User: How can a small helical binder grip a surface where greasy side chains lie among charges of both signs? It has to cover the nonpolar part without stranding a charge or placing like beside like. My target is a tetratricopeptide repeat-containing protein from Gammaproteobacteria, possibly just one domain of it, and I have a 66-residue minibinder.

Target sequence: MATSKRVLGTEHPNTLANLNNLAGLYQAQGRYGEAEPLYQSILASRERVLGAEHPDTLLSLNNLAGLYYTQDRYSEAEPLFQRALAVSKRVLGDEHPYTIASLSGLAELYRKQEL

Starting binder: MMTRKERWAKAFEEMKKHVLENGSKKDMYRLFAEYEDTVPEEEKQEALSFFVDRIEDFLEEREKAQ

Co-folded model of the target and the binder:
């Protein structure tokens, strides 16, 4: 049965990868307000096209969580890190870089909240 | 002289004790972050994997006990 999901130009894998690279560039330049909508759009597209447990979707969760964390937006970062950690551990395993990144992000978030 | 896994296991037991006595779920992650700073760079990946496995299991079991 052919998939019923329609891949729009902005949701094509190549386009999403380019947008992710652009968001990363903005973030590296401290342009968080420009990176955020890109990361949000990429996450939403990957969730719809690839599904919630796909490795690229999990990468997008970590990227958006990291952006919020860098801005001390802990209430927005926390649920994203928690979701990424739980799913990555179950699907990719304890040794996967995405699982480790999610744990480290969540741990650092809680350490900073204590301060 | 303890092996690296024995040191990690001892640290994990101390974290659990703290959380069971006076702590929260968030305290477990915070204590881990503090311990991670003391782990030699060459051990970090393996140590993180060791703790990922155990922290989540402990917190799930603690939640079920409530």
């Amino acid at each position: 049965m052919a998939t019923s999901k329609r891949v729009l130009g902005t949701e094509h894998p190549n386009t999403l990868a380019n947008l992710n690279n652009l968001a990363g560039l903005y973030q590296a330049q401290g342009r968080y307000g420009e990176a955020e909508p890109l990361y949000q759009s990429i996450l939403a597209s990957r969730e719809r096209v690839l599904g919630a447990e796909h490795p690229d979707t999990l990468l997008s969760l970590n990227n958006l969580a990291g952006l919020y964390y860098t801005q001390d937006r802990y209430s927005e970062a926390e649920p994203l890190f928690q979701r990424a950690l739980a799913v990555s551990k179950r699907v990719l395993g304890d040794e996967h870089p995405y699982t480790i990144a999610s744990l480290s992000g969540l741990a650092e978030l809680y350490r900073k909240q204590e301060l | 002289m303890m092996t690296r896994k024995e040191r990690w296991a001892k640290a994990f037991e101390e974290m659990k004790k703290h959380v069971l006595e006076n702590g929260s779920k968030k305290d477990m992650y915070r204590l881990f972050a503090e311990y991670e700073d003391t782990v030699p760079e060459e051990e970090k990946q393996e140590a993180l994997s060791f703790f990922v496995d155990r922290i989540e299991d402990f917190l799930e079991e603690r939640e079920k006990a409530q």

Advisor: All structures and binding outcomes here are computed, not measured. The binder's second and third helices face a nonpolar patch formed by the target's Ile100, Leu103, Leu106, Ala107 and Tyr110. Target residues Lys89, Asp94 and Glu95 lie on one side, and Glu108, Arg111 and Glu114 on the other. Residues I number 66 or below are the binder's, and higher ones are the target's. Each variant is compared with the parent sequence, meaning the best design so far.

User: How is predicted binding affected by Y29W+V52I+E56D?

Advisor: Very negatively. In the parent sequence, Tyr29 on the second helix lies against the target's Leu103, Leu106, Ala107 and Tyr110. On the third, Val52 meets Asp94 and Leu103, while Glu56 meets Leu85 and Lys89. The variant has no reliable pose. The larger residues at 29 and 52 may crowd the patch, but no single mutation can be blamed.

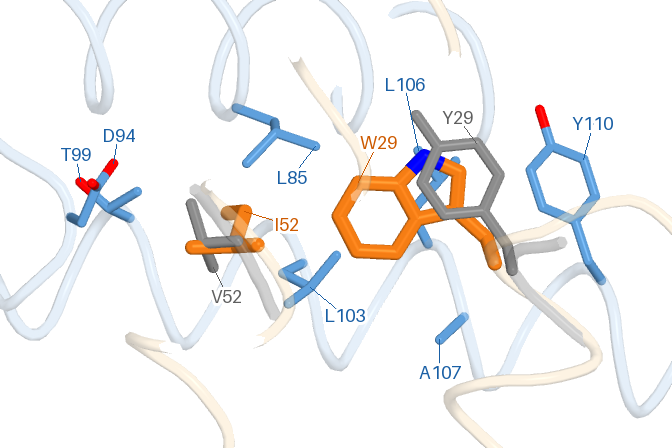
V52I and Y29W overlaid on the earlier design's pose near target Asp94, Leu103 and Tyr110, with old side chains gray, new ones orange and target residues blue. Dashes in these pictures mark polar contacts in a single prediction; only those that persist from model to model count as bonds in the text.

User: What is your verdict on E56I: a help, a hindrance, or neither?

Advisor: A predicted hindrance. Glu56 rests against the target's Leu85 and Lys89, and with isoleucine there the binder cannot be placed with confidence. Removing an acid from beside a lysine may be costly in this sequence, though there is no pose to confirm that.

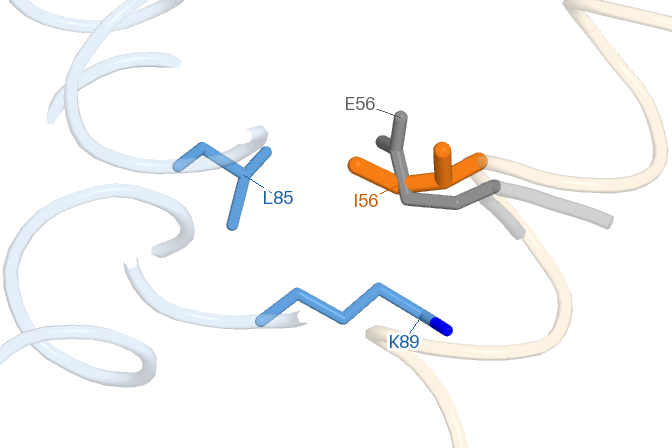
E56I beside target Leu85 and Lys89.

User: If we make R30T, do we lose affinity?

Advisor: Yes, predicted affinity falls steeply. Arg30, on the second helix, lies along the target's Arg111 and Glu114, whereas the threonine variant yields no trustworthy complex. A short, polar side chain may cover too little of that edge.

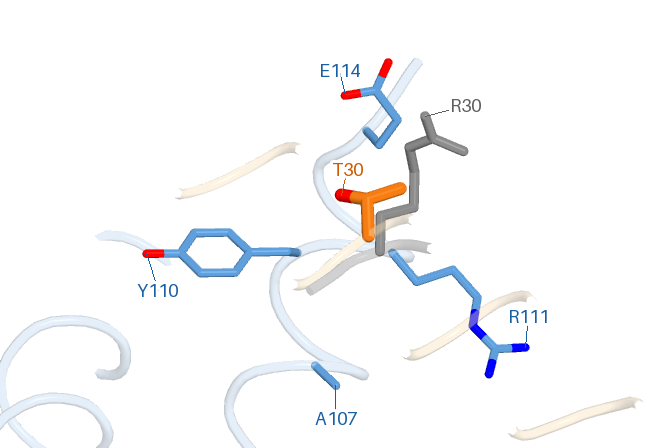
R30T with target Tyr110, Arg111 and Glu114.

User: Does E36D leave binding unchanged?

Advisor: No, computed binding goes down. Glu36, on the second helix, sits near the like-charged Glu108 of the target. Aspartate keeps that charge and is generally less comfortable in a helix. The variant's placement is uncertain, so contacts cannot explain the loss.

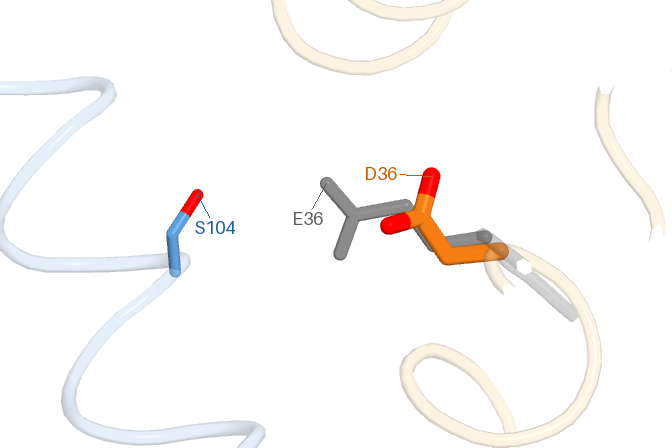
E36D near target Ser104.

User: Suppose A33K were present. Would this become a poorer binder?

Advisor: Yes, it is predicted to be poorer. Ala33 nestles against the target's Ala107 and Arg111, and its backbone hydrogen-bonds to that arginine. With lysine, no dependable pose emerges. A long, positive side chain probably suits neither the close fit nor the neighbouring charge.

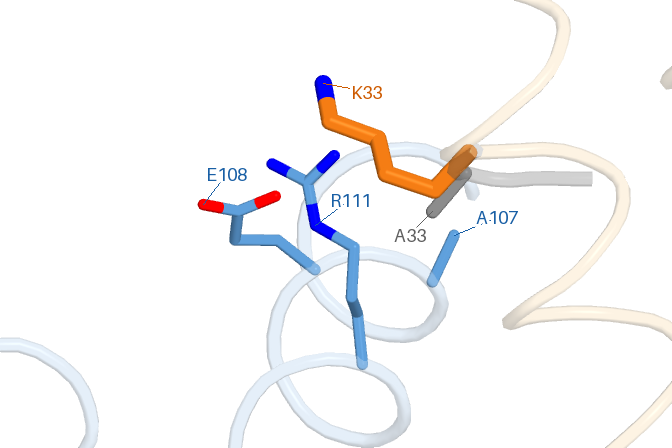
A33K facing target Ala107, Glu108 and Arg111.

User: What does D53S do to binding?

Advisor: It improves the prediction, and this variant becomes the parent sequence. Asp53, on the third helix, forms a salt bridge with the target's Lys89 but also presses against the acidic Asp94. Ser53 still touches Asp94 without the charge, and Ala33 gains contact with Glu108. Relieving the repulsion seems worth more than the lost bridge.

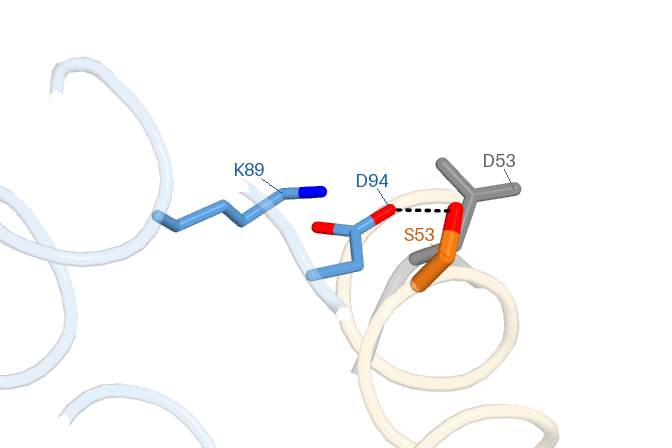
D53S beside target Lys89 and Asp94.

User: Is K26M+E36G+L48S a help, a hindrance, or neither?

Advisor: A major hindrance, by the prediction. In the parent sequence, Lys26 leans on the target's Tyr110, Glu36 lies near Glu108, and Leu48 touches Ile100. The variant finds no convincing way to sit on the target. Glycine can loosen a helix and serine offers little nonpolar surface, but the three effects cannot be separated.

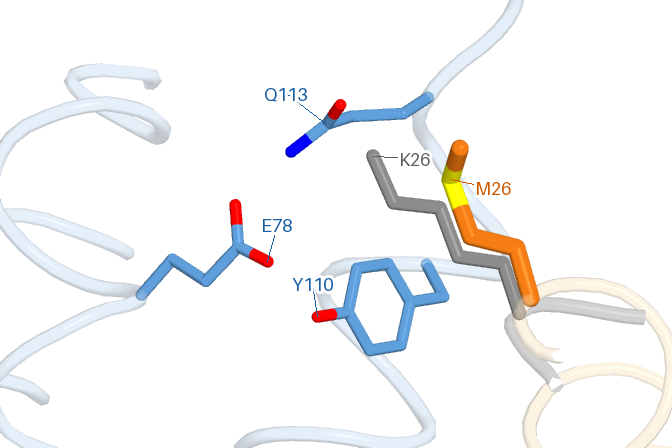
K26M with target Glu78, Tyr110 and Gln113.

User: Does L48A cost us affinity?

Advisor: No, predicted affinity rises greatly, so L48A joins D53S in the parent sequence. Ala48, on the third helix, touches the target's Ile100 just as leucine does. Ser49 gains a hydrogen bond to the backbone of Asp94, while Ser53 loses contact with that residue. The smaller side chain may let the helix settle more favorably against the target.

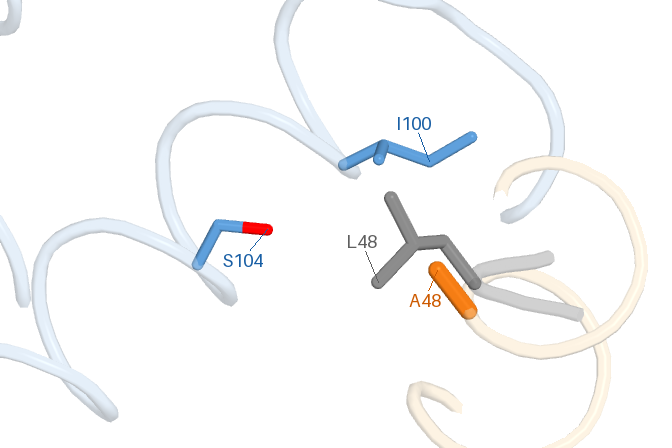
L48A near target Ile100 and Ser104.

User: Does binding stay the same with V52S?

Advisor: No, modelled binding drops sharply. Val52 rests against the target's Asp94 and Leu103. Ser52 hydrogen-bonds to the Asp94 backbone but leaves Leu103, and Ser49 loses its own bond to that backbone. Ala48 parts from Ile100, and Asp57 comes near the like-charged Asp94. Tyr29 does reach Leu85, and Asp27 moves away from Glu114. Even so, a hydrogen bond appears to be a poor exchange for nonpolar contact here.

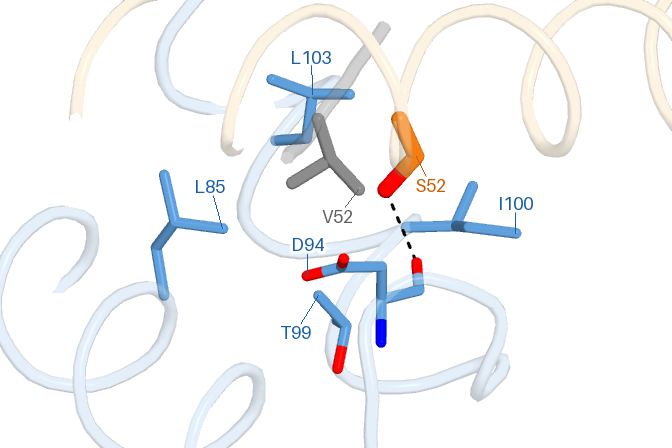
V52S among target Asp94, Thr99, Ile100 and Leu103.

User: Suppose we introduced R30I+E56I+D57K. Would the binder be poorer?

Advisor: No, it is predicted to be better, and all three mutations enter the parent sequence. Ile30 lies against the target's Tyr110 and Glu114, where arginine meets Arg111 and Glu114. Glu56 touches only Lys89, whereas Ile56 also reaches Asp94 and Leu103. Asp57 has no steady partner, but Lys57 forms a salt bridge with Asp94.

Elsewhere, Glu34 meets Arg111, Val52 meets Ile100, and Ile55 meets Leu103. The Ala48 contact with Ile100 and the Ser49 hydrogen bond fade, as does Asp27's approach to Glu114. Wider nonpolar coverage and better charge pairing plausibly contribute, but no one mutation earns the credit. E56I alone hurts the prediction for the starting binder, so its effect seems to depend on its surroundings.

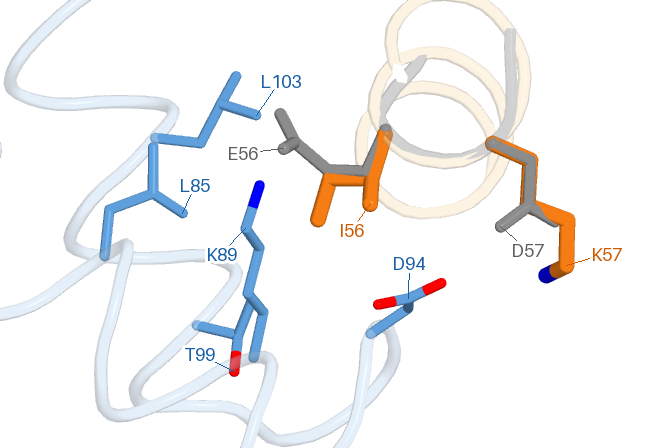
E56I and D57K near target Lys89, Asp94 and Leu103, with the old binder overlaid on the new pose.

User: How does E34T affect binding?

Advisor: Hardly at all in the prediction, and the parent sequence stays. Glu34, on the second helix, lies against the target's Arg111, which threonine only grazes. Ala33's backbone bond to Arg111 and Ile55's contact with Leu103 also disappear, suggesting that these contacts have some slack.

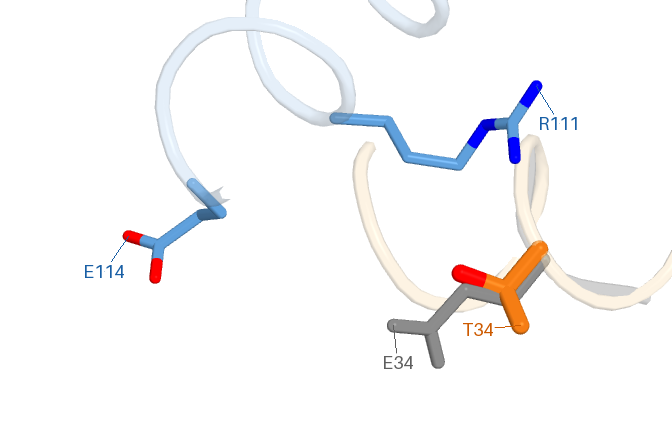
E34T near target Arg111 and Glu114.

User: Your verdict on S49A: help, hindrance, or neither?

Advisor: Neither, as computed. Ser49, on the third helix, only brushes the target's Ile100, and alanine does likewise. The serine no longer hydrogen-bonds to Asp94 in this parent sequence, so its hydroxyl probably has little to contribute.

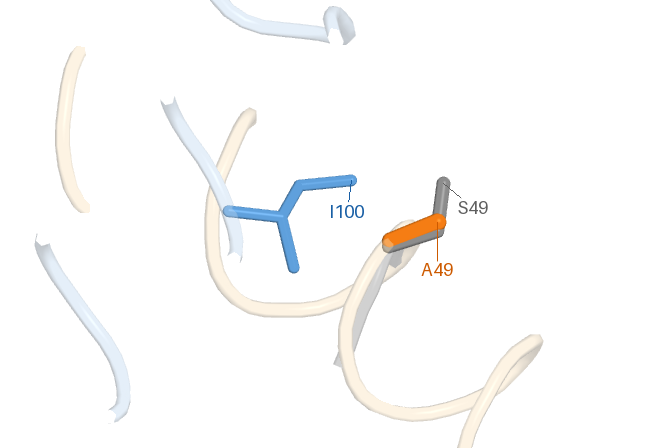
S49A near target Ile100.

User: Would we lose affinity with I56Y?

Advisor: Yes, expected affinity falls. Ile56 touches the target's Lys89, Asp94 and Leu103, while Tyr56 lies against Leu85 and Lys89. Gln45 and Ala48 pick up Ile100, and Ser49 picks up Glu95, but Val52 loses Ile100, Ile55 loses Leu103, and Glu34 loses Arg111. The bulky ring seems to shift the third helix into a less useful fit on the patch.

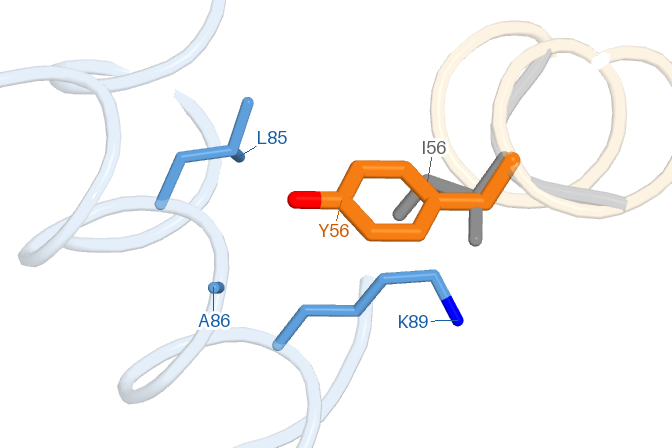
I56Y beside target Leu85, Ala86 and Lys89, with the old binder overlaid on the new pose.

User: Is binding unchanged by F32Y?

Advisor: Yes, predicted binding is essentially unchanged, so the mutation is not kept. Phe32, on the second helix, covers the target's Leu103 and Ala107. Tyrosine holds Leu103 but lets go of Ala107. Keeping an aromatic ring against the leucine may be what counts.

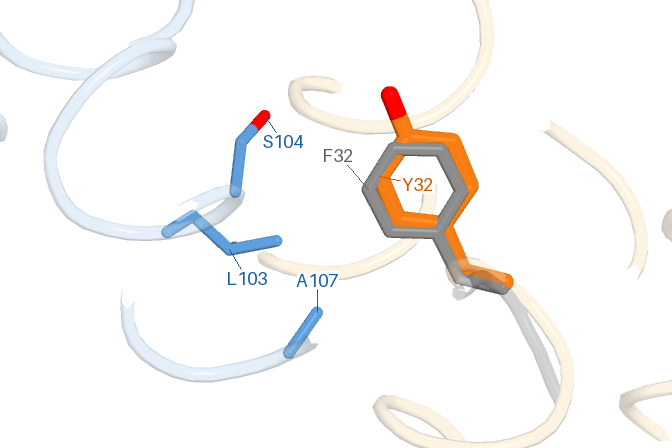
F32Y facing target Leu103, Ser104 and Ala107.

User: Suppose M2L+E34T+S49A were present. Would that make a poorer binder?

Advisor: No, it is predicted to be about as good, and the parent sequence stands. Position 2, in a loop, has no lasting target contact as methionine or leucine. Thr34 again thins the contact with Arg111, and Ala49 skims Ile100 as serine does. This agrees with the neutral results for E34T and S49A separately.

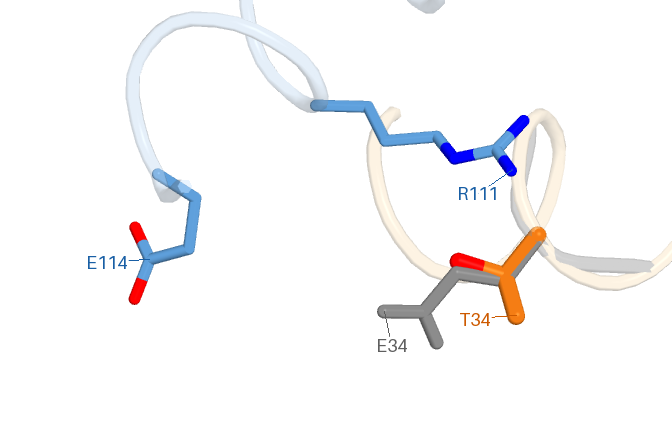
E34T with target Arg111 and Glu114.

User: How is binding affected by V52Y?

Advisor: Very negatively, according to the prediction. Val52 fits against the target's Ile100 and Leu103, and with tyrosine no credible complex forms. The ring is probably too large. Taken with the serine result, this suggests a position that needs something both compact and nonpolar.

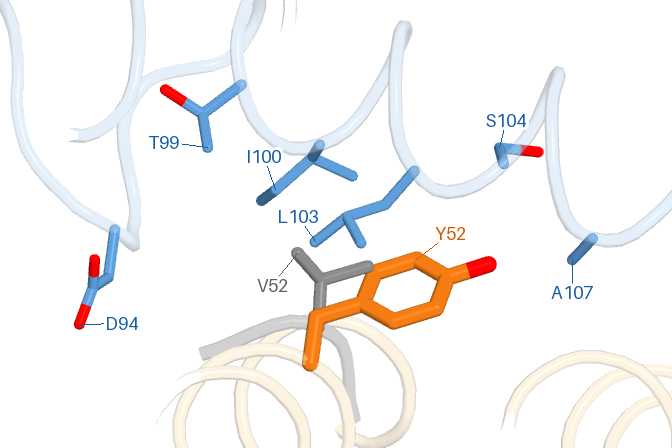
V52Y among target Asp94, Ile100, Leu103 and Ala107.

User: Would you call E63R a help, a hindrance, or neither?

Advisor: Neither, in the prediction, and it is not carried forward. Position 63, late in the third helix, has no steady target partner with either charge. Glu34 loses contact with Arg111, and Glu60 loses both its salt bridge to Lys89 and its unfavorable closeness to Asp94. Those last two changes may offset each other.

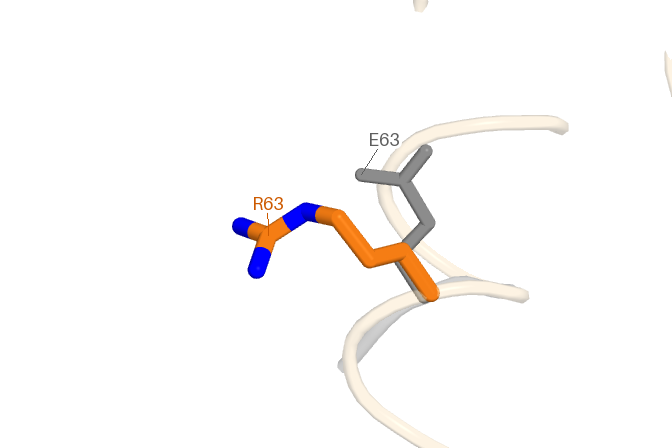
E63R, with no target residue close enough to be drawn.

User: If we make F32Q+E36D+E60R, does affinity suffer?

Advisor: Yes, computed affinity falls a long way. In the parent sequence, Phe32 covers the target's Leu103 and Ala107, Glu36 is near Glu108, and Glu60 pairs with Lys89 close to Asp94. The variant's pose is unreliable. Glutamine removes a nonpolar ring, arginine could repel Lys89, and E36D is unfavorable alone in the starting binder, so any of them could contribute.

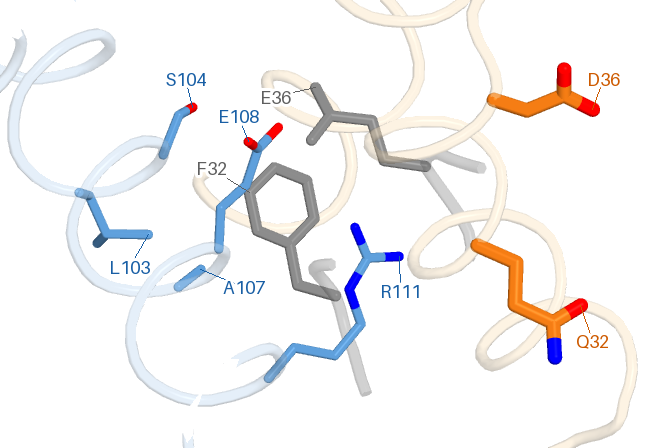
F32Q and E36D overlaid on the earlier design's pose near target Leu103, Ala107, Glu108 and Arg111.

User: Does A48P+K57R+E60V leave binding as it is?

Advisor: No, predicted binding goes down heavily. In the parent sequence, Ala48 lightly touches the target's Ile100 and Ser104, Lys57 bridges to Asp94, and Glu60 bridges to Lys89. The variant cannot be positioned reliably. Proline may disrupt the third helix, and valine cannot form a salt bridge, while arginine keeps the positive charge. Their separate effects are unknown.

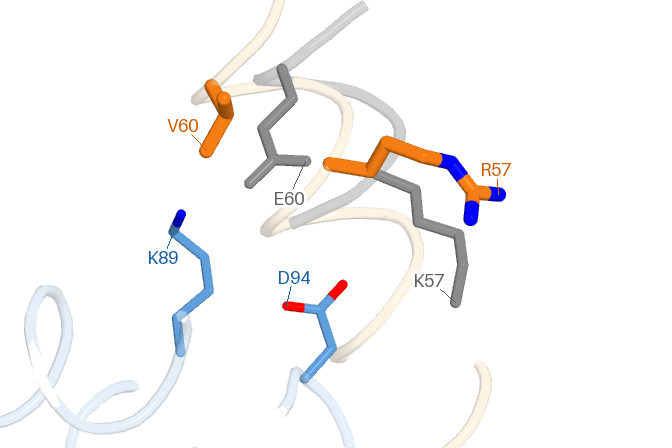
E60V and K57R near target Lys89 and Asp94.

User: Which design comes out best overall?

Advisor: The one carrying R30I+L48A+D53S+E56I+D57K. It is predicted to bind far better than the starting binder, and its modelled interface is confident.

Final binder: MMTRKERWAKAFEEMKKHVLENGSKKDMYILFAEYEDTVPEEEKQEAASFFVSRIIKFLEEREKAQ

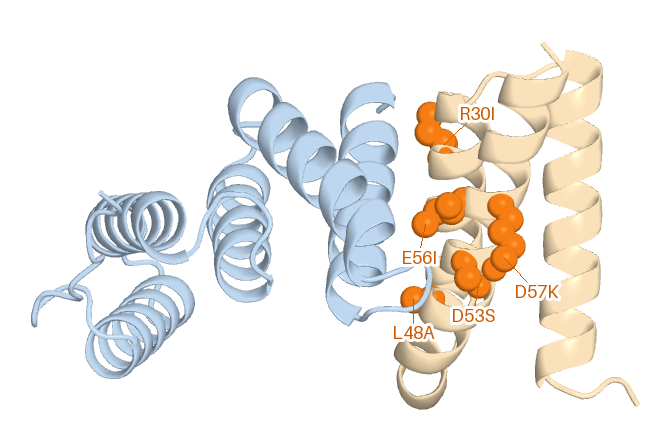
The whole final complex, with the target pale blue, the binder pale orange and side chains that differ from the start shown as orange spheres.

User: So what does this target want from a binder?

Advisor: The predictions favor a closely fitted nonpolar core around the target's Leu103. The binder's second helix supplies Tyr29 and an aromatic ring at 32, with a small Ala33 against Ala107 and Arg111. The third supplies the compact Val52, together with Ile55 and Ile56. Alanine is much preferred to leucine at 48, near Ile100.

Around that core, the favored design sets Lys26 and Ile30 against Tyr110, and pairs Asp37 with Arg111, Lys57 with Asp94, and Glu60 with Lys89. A neutral serine at 53 does better than an acid beside Asp94. The support for Ile30, Ile56 and Lys57 comes from their introduction together. Positions 34, 49 and 63 tolerate the substitutions tried.

The predictions argue against serine or tyrosine at 52, tyrosine at 56, lysine at 33, threonine at 30 and aspartate at 36. They favor side chains that cover the patch without crowding it, with complementary charges around its rim.